The target is a DUF4258 domain-containing protein from an Anaerolineae bacterium.

Target sequence: MPDDLIRWILAGRTLAERLQRIETALAHEGYALPPLPRGVDLSEAGEIHWLRGEPHTVRYTVVDQGGRKVYHYREREVDHIMVHRFRKGDEWALEYLAAIPHILQGGRVISIEAERVVYHSRRRYLNPETGDRVPLRVIIRLSSAGRWYVATFYPWYRGGR

Starting minibinder: MPMTEAERRRANNYLNNIIFFLEEEKDRIVNSPDRRSRRGRRRLRFLYDVMQAAVEILREQARTRRERRRIRFYERVLRYFARFL

Every structure and every effect on binding described here is a computational prediction, not a measurement.

## Design 1: N17Y

The predicted affinity of N17Y comes out even with the starting design, our reference. In the binder's first helix, Asn17 rests against target Leu36. Tyrosine also reaches target Leu33, Pro34 and Leu42 and hydrogen-bonds to the Pro34 backbone. The pose shifts, though, and the extra contacts bring no net gain. Asn17 stays.

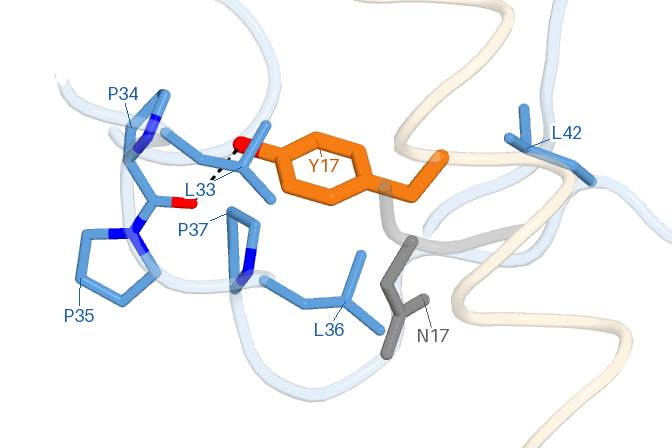
N17Y beside target Leu33, Pro34, Leu36 and Leu42, with the old side chain gray, the new one orange and target residues blue. These views use one predicted model apiece and draw its polar contacts as dashes; the description keeps to bonds found in a majority of the models.

## Design 2: L47N/I57Q

L47N/I57Q behaves as a severely compromised binder in the model. Both positions lie in helix 2, where Leu47 packs against target Tyr31 and Ile57 against target Leu10 and Arg18. With polar amides there, the binder cannot be placed reliably. Losing hydrophobic packing is a plausible cause, though neither replacement is tested alone. Both are dropped.

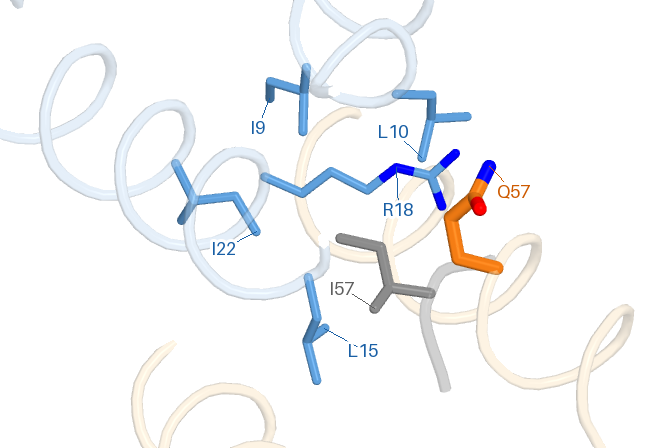
I57Q laid onto the earlier design's pose, near target Leu10, Leu15 and Arg18.

## Design 3: E24Q

E24Q is predicted to match the reference. Glu24, in helix 1, leans on target Ala98, while glutamine only grazes target Glu77, Met82 and Leu97. The negative charge seems dispensable in this background, but removing it gains nothing, so Glu24 remains.

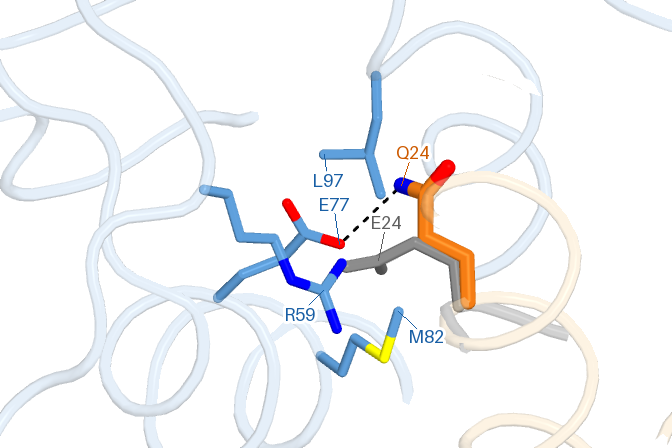
E24Q with target Arg59, Glu77, Met82 and Leu97, the old binder laid onto the new pose.

## Design 4: R43K

The R43K variant shows essentially unchanged predicted binding. Arg43, in helix 2, hydrogen-bonds to target Tyr31. The shorter lysine keeps the charge but hardly reaches that residue, suggesting the bond contributes little. The reference keeps arginine.

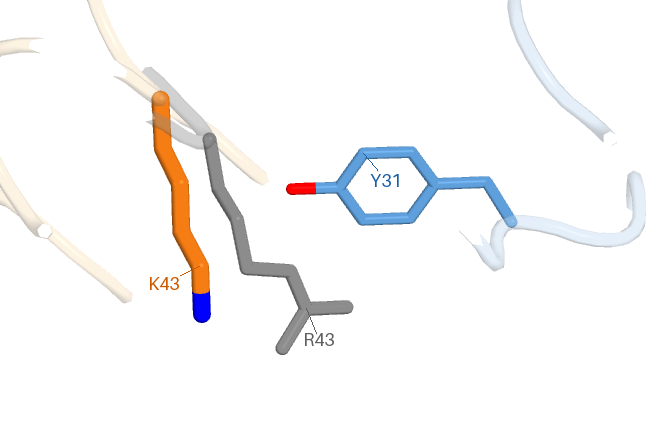
R43K next to target Tyr31.

## Design 5: R70A

R70A is probably a neutral change, according to the model. From helix 3, Arg70 hydrogen-bonds to the backbone of target Leu42 and Ser43 and packs against Ser43 and Ala45. Alanine makes no lasting contact, and binder Asn17 and Ile18 lose target Leu36 and Leu33, respectively. The pose shifts, which may offset these losses. Arg70 stays.

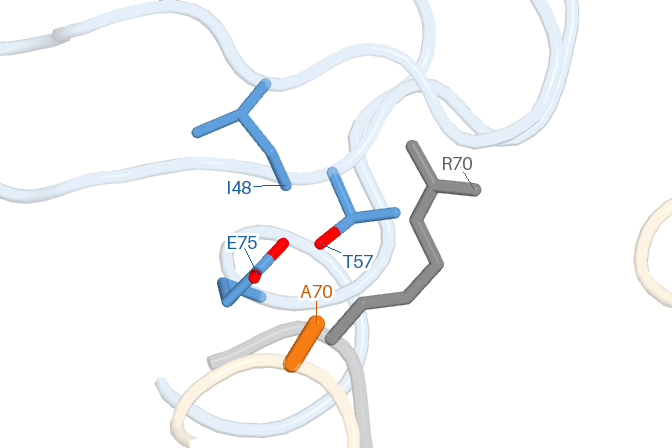
R70A with target Ile48, Thr57 and Glu75, the old binder laid onto the new pose.

## Design 6: Y14K

My read on Y14K is a large gain in predicted affinity. Tyr14, in helix 1, packs against target Leu19, Glu23 and Leu33 and hydrogen-bonds to Glu23. Lysine gives up the packing and forms a salt bridge with that glutamate, while binder Arg43 loses its bond to target Tyr31. A positive charge apparently suits this acidic spot better than an aromatic ring. Y14K becomes the reference.

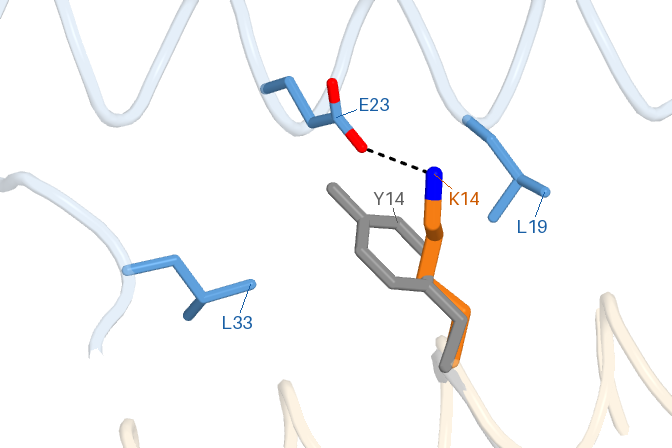
Y14K among target Leu19, Glu23 and Leu33.

## Design 7: N13Q/R28I

The computed affinity of N13Q/R28I falls far behind the reference. Both sit in helix 1. Position 13 has no stable target contact either way, while position 28 trades target Glu95 for Leu94.

Elsewhere, binder Phe20 loses target Pro37, Val40 and Leu42, and binder Glu24 ends up near the like-charged target Glu77. Those changes may explain the loss, but cannot be pinned on either replacement. Neither is kept.

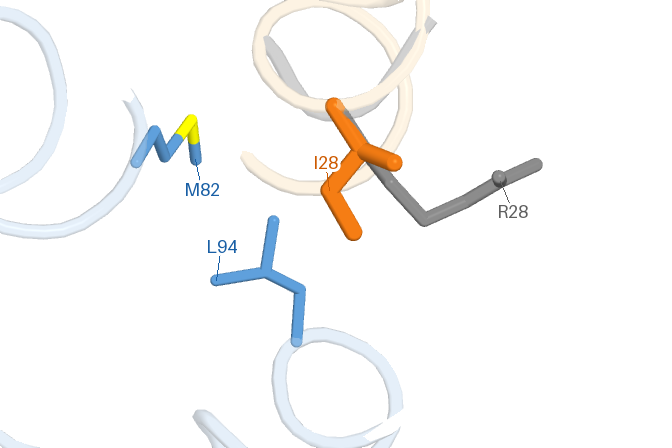
R28I near target Met82 and Leu94, the old binder laid onto the new pose.

## Design 8: E24Q/E25Q

E24Q/E25Q is modelled as a much weaker binder. In this reference, helix 1 uses Glu24 to form a salt bridge with target Arg59 and touch Ala98, and Glu25 to hydrogen-bond to target Tyr31. Gln24 bonds to target Glu77 instead, and Gln25 merely packs against Tyr31. Binder Phe20 leaves target Leu36, Pro37 and Val40 and picks up Arg59.

The acidic pair may help hold the helix in place. E24Q was harmless earlier, but that was before Y14K, so we cannot blame E25Q alone. Both glutamates stay.

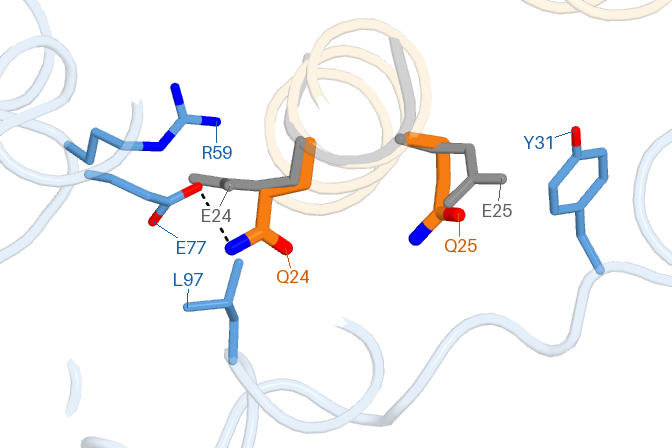
E24Q/E25Q with target Tyr31, Arg59, Glu77 and Leu97, the old binder laid onto the new pose.

## Design 9: N17Y with Lys14

N17Y is predicted to underperform the current reference by a wide margin. Tyrosine again extends beyond target Leu36 to Leu33 and Leu42, and hydrogen-bonds to the backbone of Pro34, Pro35 and Leu36. But binder Phe20 loses target Pro37 and Val40, and binder Glu24 loses target Ala98. The ring, tolerated in the starting design, seems to disturb its neighbours' packing once Lys14 is present. Asn17 is retained.

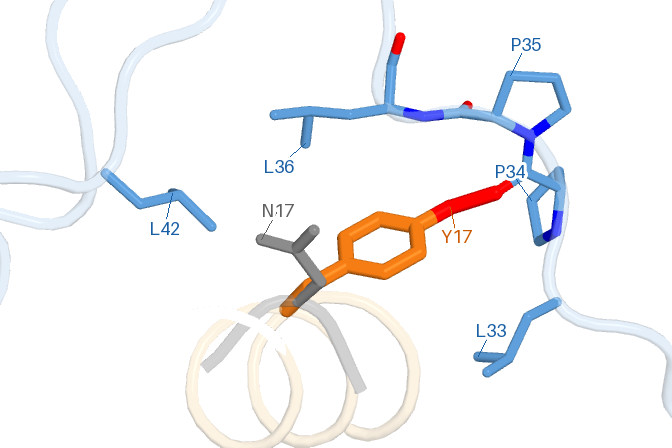
N17Y against target Leu33, Pro34, Pro35, Leu36 and Leu42.

## Design 10: R66H/V77D

The R66H/V77D variant shows better predicted binding. Both replacements are in helix 3. Arg66 forms a salt bridge with target Glu47, whereas histidine hydrogen-bonds to Glu47 and the Ser43 backbone and packs against Glu44 and Glu47. Val77 simply rests on target Arg74, while aspartate makes a salt bridge with it.

Binder Glu23 loses its salt bridge to target Arg59, but the new polar pairings appear to outweigh that. Their separate contributions are unknown, and both enter the reference.

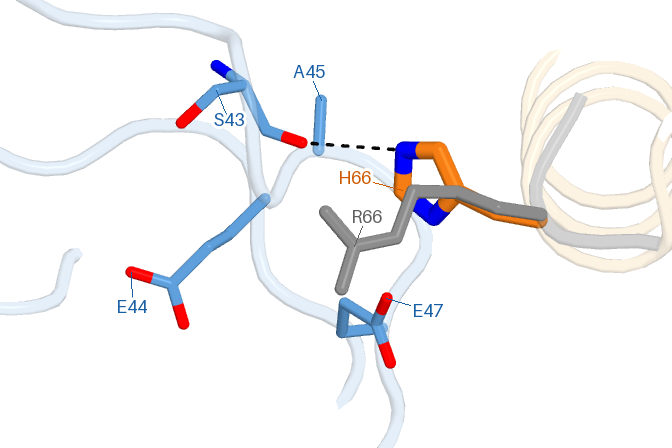
R66H beside target Ser43, Glu44, Ala45 and Glu47.

## Design 11: I18L

The prediction for I18L is probably no meaningful change. Ile18, in helix 1, packs against target Ile22 and Leu33. Leucine keeps both and adds Leu26, and binder Asp49 picks up target Leu5. This hydrophobic patch seems to accept either shape, so Ile18 stays.

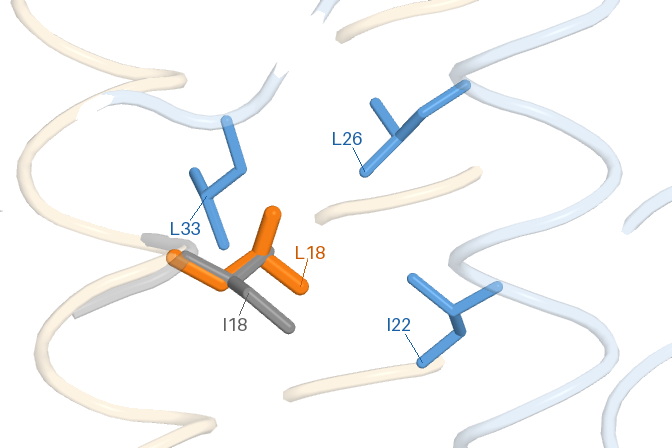
I18L among target Ile22, Leu26 and Leu33.

## Design 12: E24L

I read E24L as a large loss in predicted affinity. Leucine touches target Ala98 just as Glu24 does, and binder Glu23 regains its salt bridge to target Arg59, so the contacts do not explain the drop. Since glutamine was tolerated in the starting design, polarity may matter here. Leucine is discarded.

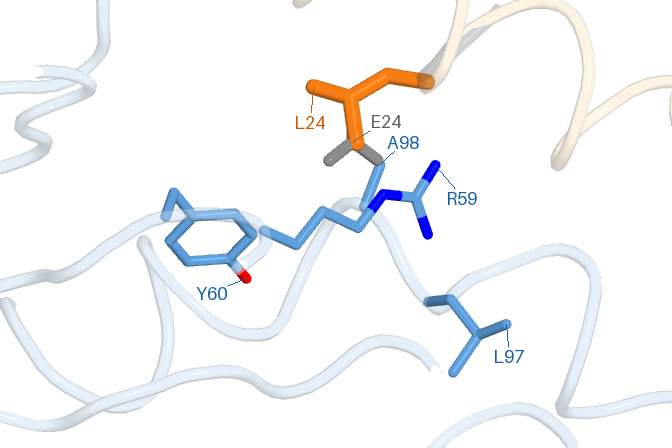
E24L near target Arg59, Tyr60, Leu97 and Ala98.

## Design 13: E24F/E25F

Set against the reference, the modelled affinity of E24F/E25F comes out far behind. Phe24 packs on target Leu97 instead of Ala98. Phe25 touches target Tyr31 and Leu33 but cannot make glutamate's hydrogen bond to Tyr31. Binder Phe21 also loses Tyr31, and binder Phe73 loses target Arg59. Bulky rings seem a poor substitute for the acidic pair, although their effects cannot be separated. Neither is carried forward.

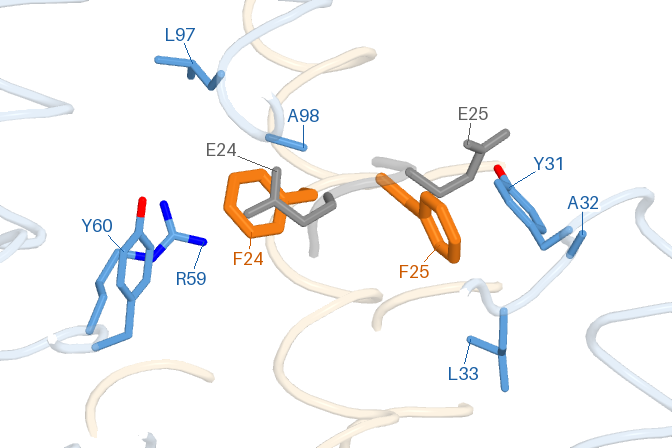
E24F/E25F with target Tyr31, Leu33, Arg59, Leu97 and Ala98.

## Design 14: M3F

M3F behaves in the model as a binder equivalent to the reference. Met3, in the binder's N-terminal loop, touches target Leu15, while phenylalanine finds no consistent partner. That peripheral contact appears expendable. Met3 remains.

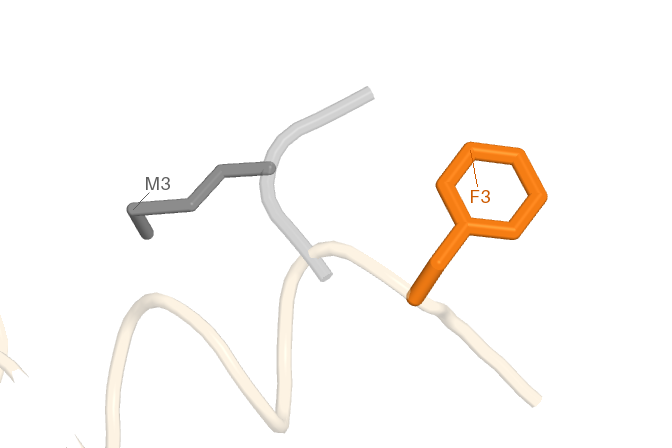
M3F, with the old binder laid onto the new pose and no target residue close enough to draw.

## Design 15: R70A with Lys14, His66 and Asp77

R70A is predicted to fall well short of this reference. Arg70 now hydrogen-bonds to the backbone of target Leu42, Ser43 and Ala45, whereas alanine only brushes Ala45 and Gly46. Binder Phe20 also loses target Val40, and binder Arg69 loses target Gly46. The starting design absorbed this replacement with a shift in pose, but this one seems to depend on arginine's grip on the loop. Arg70 is kept.

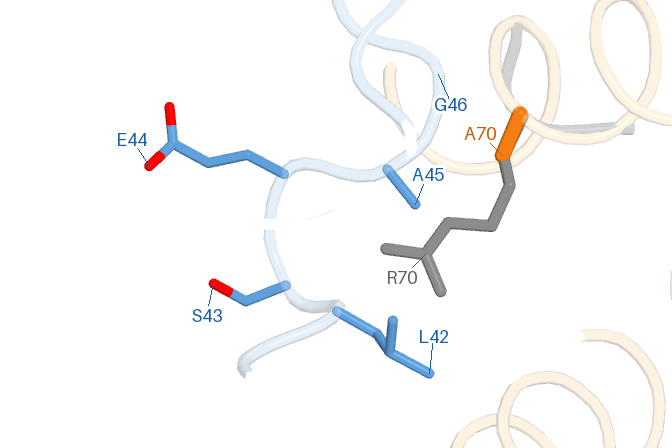
R70A beside target Leu42, Ser43, Glu44, Ala45 and Gly46.

## Design 16: R43G/A53R

The R43G/A53R variant shows much poorer computed binding. In helix 2, Arg43 hydrogen-bonds to the backbone of target Glu29, while glycine only skims target Tyr31. Ala53 sits against target Ile9, and arginine there lies on Ile6 and Leu10 instead. Binder Glu25 also loses its bond to target Tyr31.

Glycine may destabilize the helix, and a large charged side chain may fit poorly on that hydrophobic surface. Either could be responsible, and both are dropped.

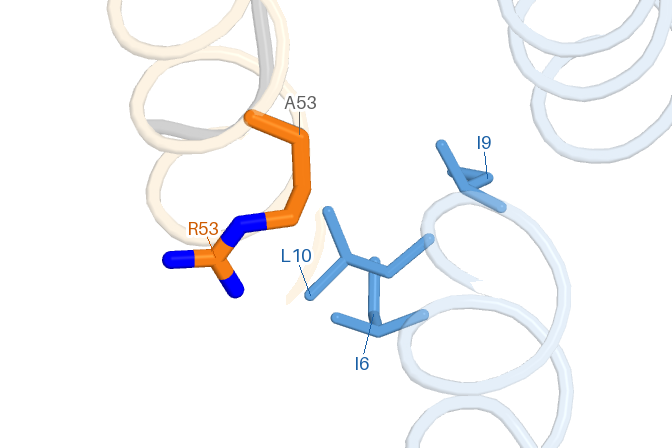
A53R against target Ile6, Ile9 and Leu10.

## Design 17: F46L

F46L is probably neutral for predicted binding. Phe46, in helix 2, spans target Leu5, Ala25, Leu26, Glu29 and Tyr31. The smaller leucine gives up Leu5 and Tyr31, but binder Leu22 gains target Leu26, and binder Arg42 and Arg43 pack against target Glu29, perhaps compensating. Phe46 stays.

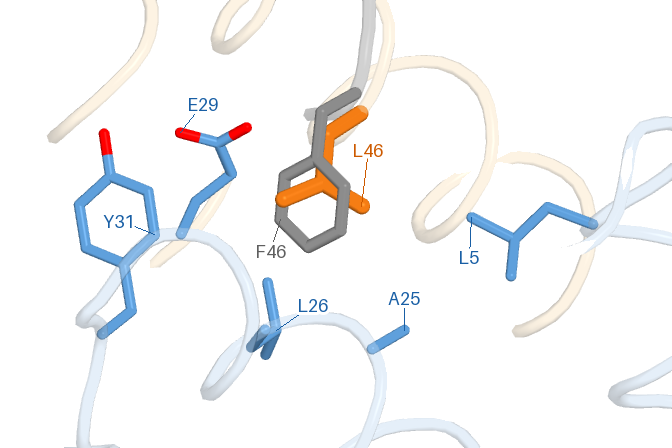
F46L among target Leu5, Ala25, Leu26, Glu29 and Tyr31.

## Design 18: R45V

My take on R45V is no real difference in predicted affinity. Neither arginine nor valine at this helix 2 position holds a contact with the target. An unfavorable approach between binder Lys26 and target Arg74 disappears, without evident benefit. The reference is unchanged.

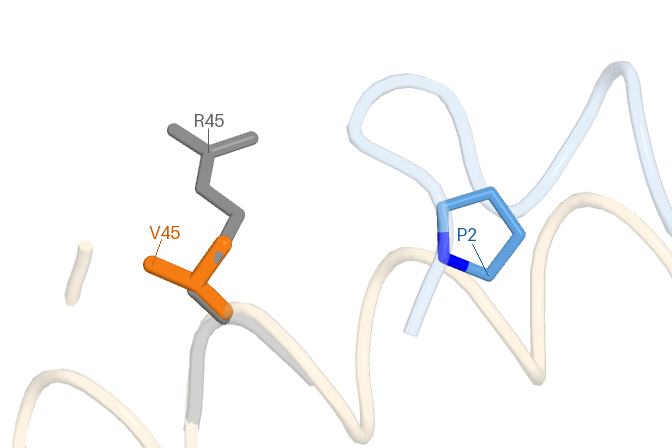
R45V near target Pro2.

## What this target wants

The best design is Y14K/R66H/V77D, with a confidently modelled interface and far better predicted binding than the start.

Final sequence: MPMTEAERRRANNKLNNIIFFLEEEKDRIVNSPDRRSRRGRRRLRFLYDVMQAAVEILREQARTRHERRRIRFYERDLRYFARFL

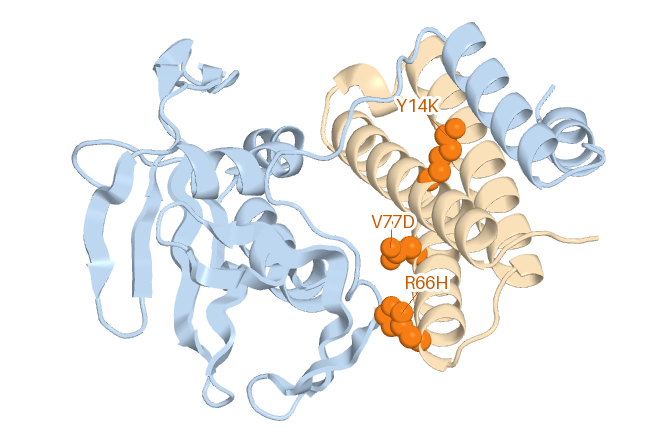
The final complex, target pale blue and binder pale orange, with side chains that differ from the start as orange spheres.

The predictions favor a hydrophobic core flanked by matched polar contacts. In the binder's first helix, that means a positive charge at 14 facing target Glu23, isoleucine or leucine at 18, and glutamates at 24 and 25 near target Arg59 and Tyr31. Phe20 should stay seated on the target's Leu36 to Leu42 loop, since several large losses coincide with it slipping.

In helix 2, they favor phenylalanine or leucine at 46 and, judging from paired replacements, hydrophobic residues at 47 and 57 and a small one at 53. In helix 3, they favor Arg70 on the target's loop backbone, with His66 and Asp77 together meeting target Glu47 and Arg74. Binder positions 3 and 45 seem to matter little.

The models argue against tyrosine at 17, hydrophobic replacements for the acidic pair, and alanine at 70. N17Y and R70A both look harmless in the starting design and costly later, so a neutral replacement needs checking again whenever the reference changes.